Client: The target is a thioesterase family protein from Stappiaceae.

Target sequence: MSIAVSRQAFNVLPDWVDYNGHMGDFAYGIAFSRSVTALMEEIGLDESYRTENEATLYTLEMRIGYQRECHEGDTFTVGTRVLAVDVKRMHLYQEMLDESGERLAWCEQVLLHVARKSGQPKAAPFPPIVAARLEGLQRAQRDQPYPDWLNRRTGIG

Starting nanobody: QVQLVETGGGLVQAGGSLRLSCAASGRNSRNLIMAWFRQAPGTEREFVALIFVNGFSKYADSVKGRFVISRDNDKNMAYLQMNSLKSEDTAIYYCGANYEISWDGTSPQKAYKYWGQGTQVTVSS

A model of the two together, with the target as the first chain:
Amino acid sequence: MSIAVSRQAFNVLPDWVDYNGHMGDFAYGIAFSRSVTALMEEIGLDESYRTENEATLYTLEMRIGYQRECHEGDTFTVGTRVLAVDVKRMHLYQEMLDESGERLAWCEQVLLHVARKSGQPKAAPFPPIVAARLEGLQRAQRDQPYPDWLNRRTGIG
Amino acid sequence: QVQLVETGGGLVQAGGSLRLSCAASGRNSRNLIMAWFRQAPGTEREFVALIFVNGFSKYADSVKGRFVISRDNDKNMAYLQMNSLKSEDTAIYYCGANYEISWDGTSPQKAYKYWGQGTQVTVSS
Repeated sequence: MSIAVSRQAFNVLPDWVDYNGHMGDFAYGIAFSRSVTALMEEIGLDESYRTENEATLYTLEMRIGYQRECHEGDTFTVGTRVLAVDVKRMHLYQEMLDESGERLAWCEQVLLHVARKSGQPKAAPFPPIVAARLEGLQRAQRDQPYPDWLNRRTGIG
Repeated sequence: QVQLVETGGGLVQAGGSLRLSCAASGRNSRNLIMAWFRQAPGTEREFVALIFVNGFSKYADSVKGRFVISRDNDKNMAYLQMNSLKSEDTAIYYCGANYEISWDGTSPQKAYKYWGQGTQVTVSS
């Protein structure tokens, strides 16, 4: 079973639609953000870690491209790729796909690991096991095409 | 508070059929993605099938073609029709649910927040 792409599945919830029943732009963002939370659980930045270390991820940049609408009750998945990782940051690319595999939207995020030090939140290195898992995810997707429409200045390094 | 209650387990001969039911109740329970897992002695819970609110479903390879998951959103029920049962289908079957789930996590049962107490299915030769 491959773990090259973290995946999260959703129903389009009643609270996510406008008066026409179309999923609102804010709800795409909710789904992408919740998919980052799912990735965090997979790599060891779970609730226990965050509470014990007063740590989290700060979103530094987020870009969303909206391509197709969807409706209340529809299903979709979000796949998250780790494009790059350094000592304290990660660069993610996400695709939202319907049940036939057609892309509904995409998202690009840069996130910073932050932990409390001396009573103040500061950028901090990922724990070794988290870093290793992120590097593994990055390597597993390395041969997949980089989408041409992404802003290459969004990212790290 | 979401609650899940399974019914329909029992003893059945190999080749036979059985239908399991899972009743969901609680706030926003009609918006749940619902799933069946099973657990034989000495193993971890194994994914069997899931169904989304719109009826789209997915199956484990071991049951594909023999089991059918369905739901009735008016009654807030999920069903697992198990046909052509084999001795290796013997297990405790659990209904699991969440508003969102991981597709390919290393511990798929962790994607589900709400669980029933399970119902025993025993397939005799």

Consultant: All structures and binding outcomes here are computed predictions, not measurements.

Client: Numbering each chain sequentially, what does the nanobody edit N54->F do? In CDR2, N54 hydrogen-bonds to target E99.

Consultant: It gives a predicted loss, with no reliable binding pose. Phenylalanine cannot supply that hydrogen bond, which probably matters.

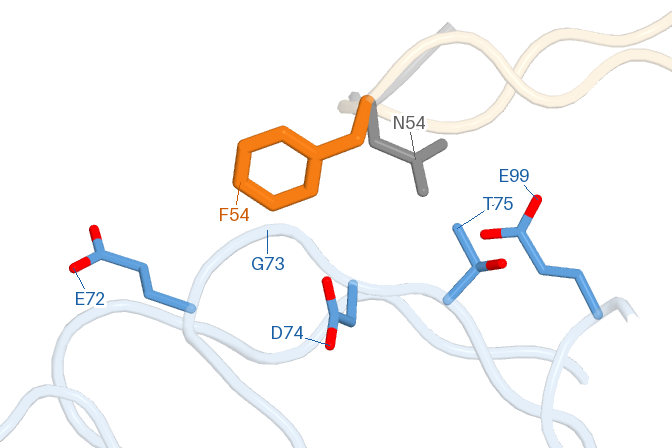
N54->F overlaid on the earlier pose near target T75 and E99, with the old side chain gray, the new one orange and target residues blue. Throughout, dashed lines are the polar contacts of just the one model drawn; the discussion ignores those that don't recur across predictions.

Client: What about F52->I? This CDR2 ring rests against target A9, F10, N11 and T75.

Consultant: A predicted loss, leaving the nanobody's placement uncertain. Branched isoleucine likely covers these strand residues less well than a flat ring.

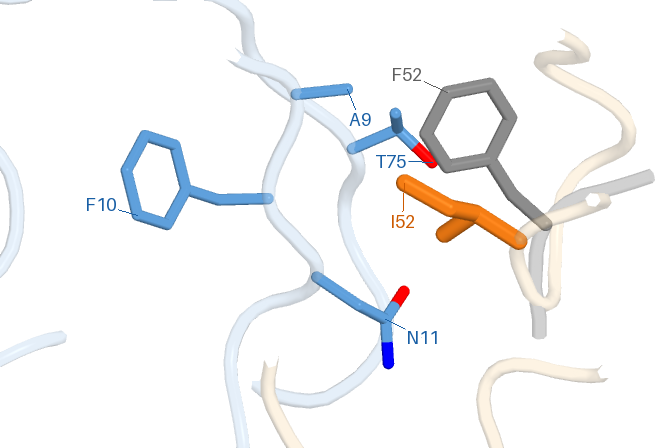
F52->I beside target A9, F10, N11 and T75.

Client: And I101->F with W103->D in CDR3? Their backbones bond to target Q8 and A9, and to R7, respectively. W103 also lies against target R7, A9 and T77.

Consultant: The pair brings a predicted loss and no convincing pose. The backbone pairing may be disturbed, but either edit could be responsible.

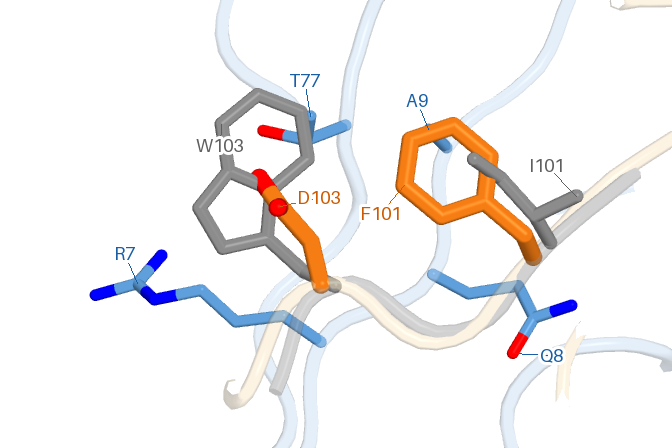
I101->F and W103->D with target R7, Q8, A9 and T77.

Client: Suppose F52->E replaces the ring over target A9 to N11, while D104->T changes a CDR3 residue that only grazes target I3.

Consultant: That is a predicted loss, without a dependable pose. Burying a charge where the ring sat is plausibly costly, though D104->T may contribute.

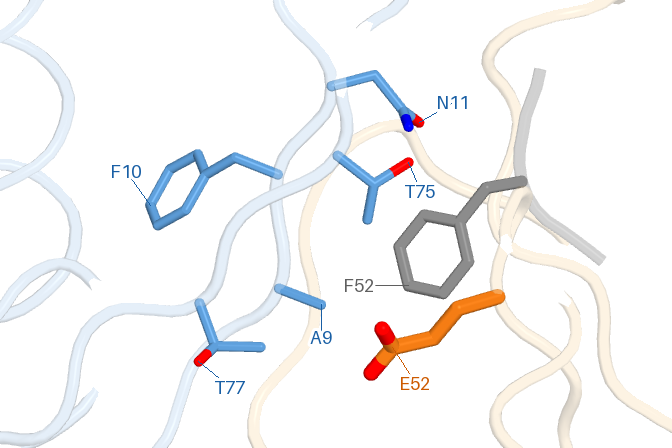
F52->E among target A9, F10, N11, T75 and T77.

Client: How does N54->I fare, at the residue bonded to target E99?

Consultant: No clear pose emerges from this predicted loss. Like phenylalanine, isoleucine is nonpolar, suggesting that the site wants a hydrogen-bond donor.

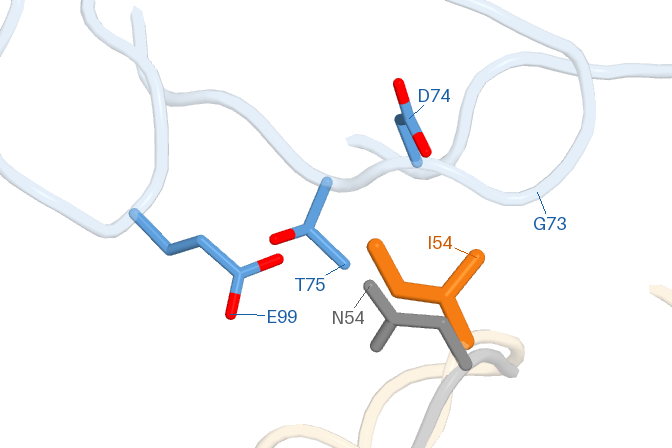
N54->I overlaid on the earlier pose near target T75 and E99.

Client: Take I101->M with D104->S. I101 bonds through its backbone to target Q8 and A9, and D104 brushes target I3.

Consultant: The result is a predicted loss with an unresolved pose. Isoleucine's branching may favor the extended backbone needed here, but neither edit is isolated.

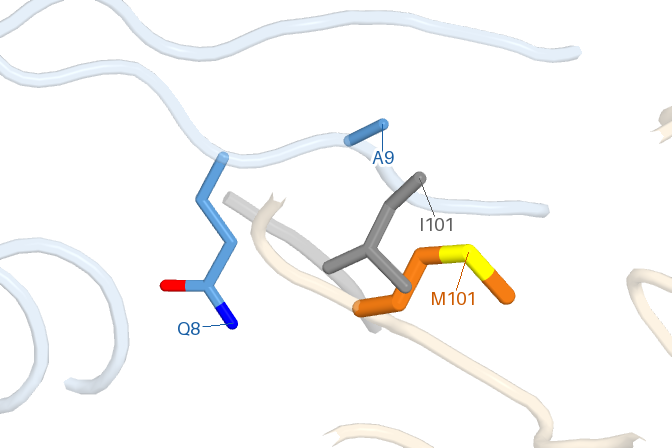
I101->M beside target Q8 and A9.

Client: What of N31->L with D104->Q? In CDR1, N31 touches target L13 and P14, and its backbone bonds to target N11. D104 hardly reaches the target.

Consultant: Together they produce a predicted loss and no trustworthy pose. Leucine might fit poorly against that target loop, although D104->Q could share the blame.

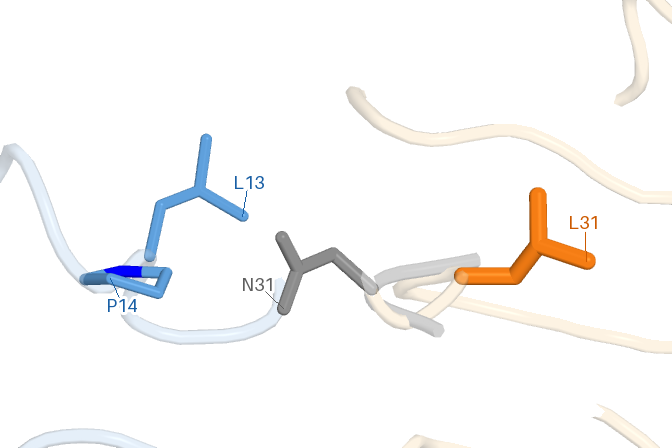
N31->L overlaid on the earlier pose beside target L13 and P14.

Client: Consider F52->L with S102->I. F52 covers target A9 to N11 and T75, while S102 in CDR3 skims target R7, Q8 and E42.

Consultant: This candidate shows a predicted loss, and its pose is indefinite. S102->I complicates the reading, but the result fits a preference for the ring at 52.

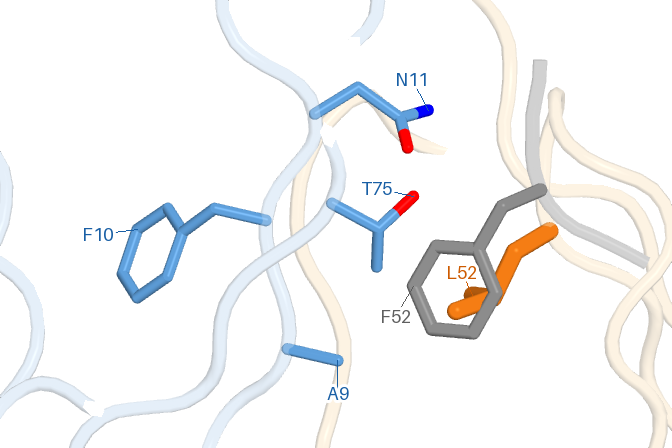
F52->L beside target A9, F10, N11 and T75.

Client: What happens with F56->R and W103->E? F56 in CDR2 leans on target E99, and W103 on target R7, A9 and T77.

Consultant: They yield a predicted gain, making this the best design so far. R56 still touches target E99 and adds a hydrogen bond to target T75. E103 keeps the backbone bond to target R7 and contact with A9, while nanobody D104 gains a bond to R7's backbone. Each new charge plausibly suits an oppositely charged target neighbor, but the credit cannot be divided.

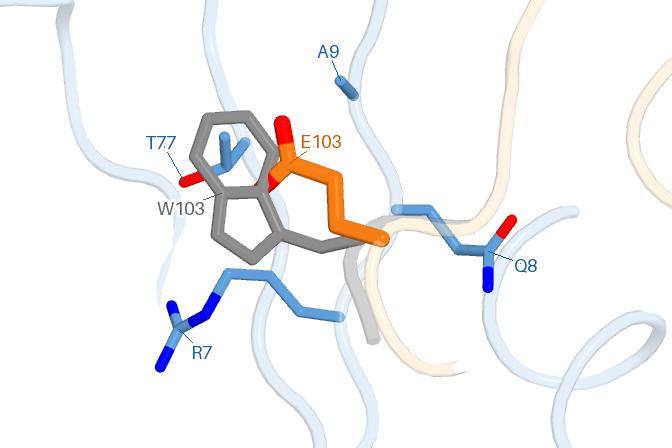
W103->E with target R7, Q8, A9 and T77.

Client: Keeping both, what about R56->K with T106->F? R56 contacts target T75 and E99, whereas T106 in CDR3 has no lasting contact.

Consultant: The predicted loss is large, with no credible pose. Lysine keeps the charge but may miss arginine's reach and hydrogen bonding. Alternatively, F106 may distort CDR3.

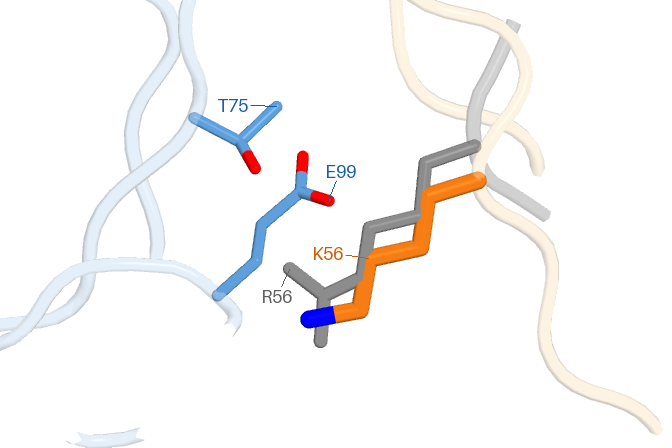
R56->K near target T75 and E99.

Client: And N31->A, where asparagine touches target L13 and P14 and bonds through its backbone to N11?

Consultant: A predicted gain makes it the best design so far. Alanine preserves those contacts. Nanobody R27 gains a salt bridge to target D15 and nanobody N28 settles against target L13 and P14, though D104 loses its bond to target R7. The smaller side chain probably lets CDR1 sit closer.

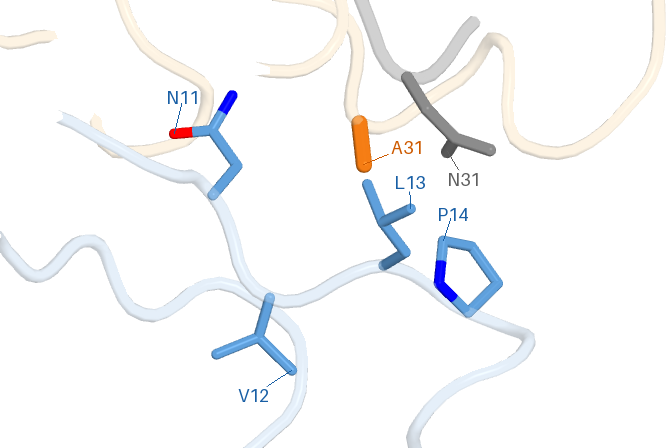
N31->A beside target N11, V12, L13 and P14.

Client: From there, what does A31->K do to the residue nestled against target L13 and P14?

Consultant: It causes a large predicted loss, and the pose becomes unreliable. Taken with leucine and alanine, lysine suggests there is little room here.

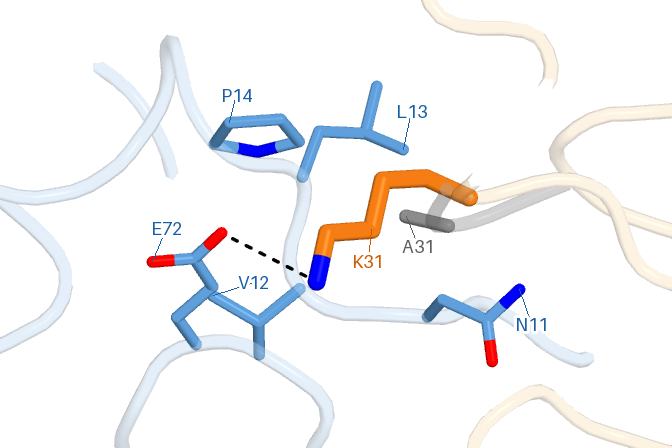
A31->K among target N11 to P14 and E72.

Client: How about N28->W with E100->R? N28 in CDR1 touches target L13 and P14 and hydrogen-bonds to D15. E100 in CDR3 contacts target F10 and forms a salt bridge with R34.

Consultant: Expect a large predicted loss, with no settled pose. Tryptophan likely disrupts the bonds to target D15, and arginine would face a like charge at target R34. Either could suffice.

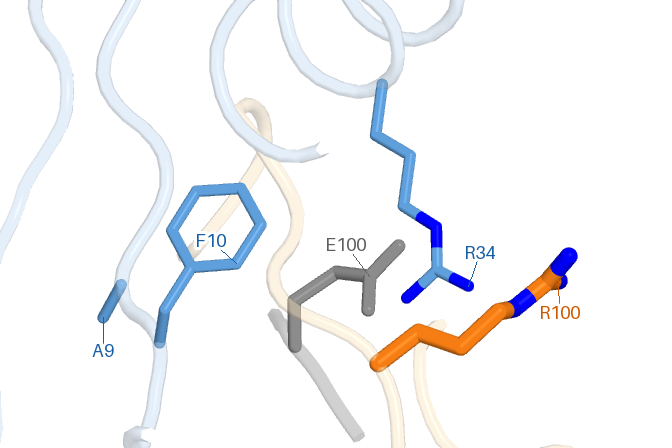
E100->R overlaid on the earlier pose near target A9, F10 and R34.

Client: What comes of N54->S with P108->S? N54 now hydrogen-bonds to target T75 and E99, while P108 in CDR3 makes no consistent contact.

Consultant: This predicted gain becomes the best design so far. S54 retains both bonds and adds a backbone bond to target T75. Nanobody E103 picks up target T77, while A31 slips off target P14. A compact donor seems to suit 54, though S108, still without steady contact, may help indirectly.

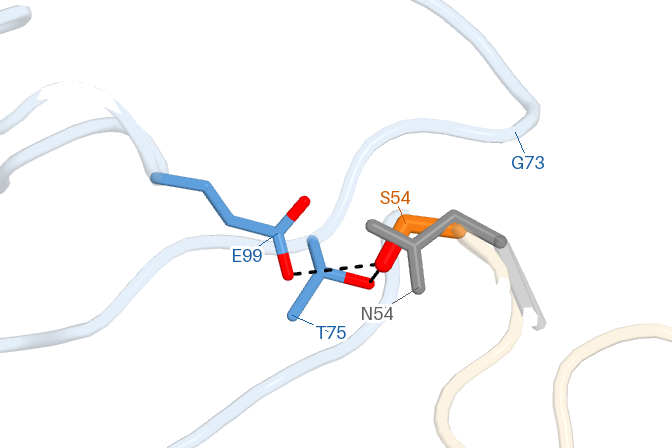
N54->S near target G73, T75 and E99.

Client: Building on that, what about I33->V with S54->D? I33 in CDR1 lightly touches target A9 and N11, and S54 bonds to target T75 and E99.

Consultant: A large predicted loss follows, with no well-defined pose. Aspartate probably repels target E99, although I33->V may also matter.

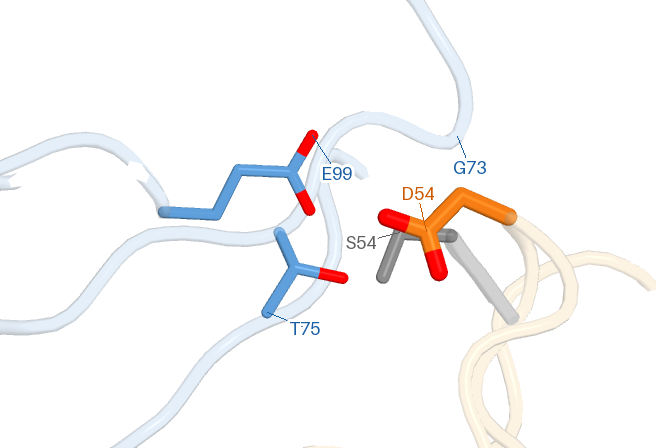
S54->D near target G73, T75 and E99.

Client: Which design is best overall?

Consultant: The one carrying N31->A, N54->S, F56->R, W103->E and P108->S. It shows a large predicted gain over the start, with a confidently modelled interface.

Final sequence: QVQLVETGGGLVQAGGSLRLSCAASGRNSRALIMAWFRQAPGTEREFVALIFVSGRSKYADSVKGRFVISRDNDKNMAYLQMNSLKSEDTAIYYCGANYEISEDGTSSQKAYKYWGQGTQVTVSS

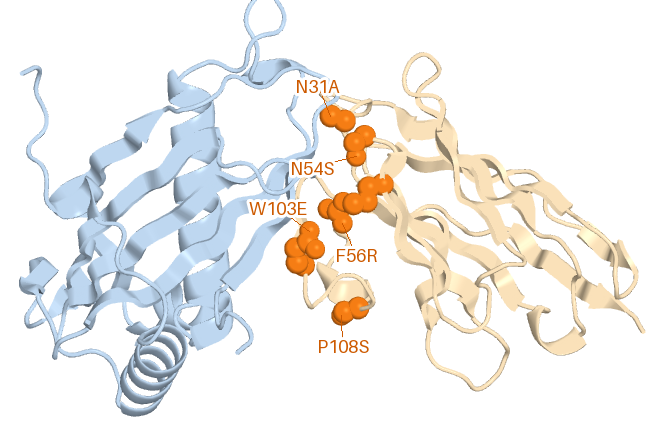
The final complex, with the target pale blue, the nanobody pale orange and side chains that differ from the start as orange spheres.

Client: What does this target want from a binder?

Consultant: The predictions favor backbone pairing between nanobody residues 101 to 103 and the target strand from R7 to A9, with acidic E100 facing target R34. In CDR2, they favor an aromatic ring at 52 over target A9 and T75, a small neutral donor at 54 for target T75 and E99, and arginine at 56, which ends up salt-bridged to E99. In CDR1, they favor a small residue at 31, with N28 and R27 engaging target D15, R30 pairing with target E72, and the backbone at 31 and 32 bonding to target N11.

They disfavor long side chains at 31, aliphatic replacements at 52 and nonpolar residues at 54. Like charges facing target E99 or R34 also look unfavorable, though that evidence, like the support for R56 and E103, comes from paired edits.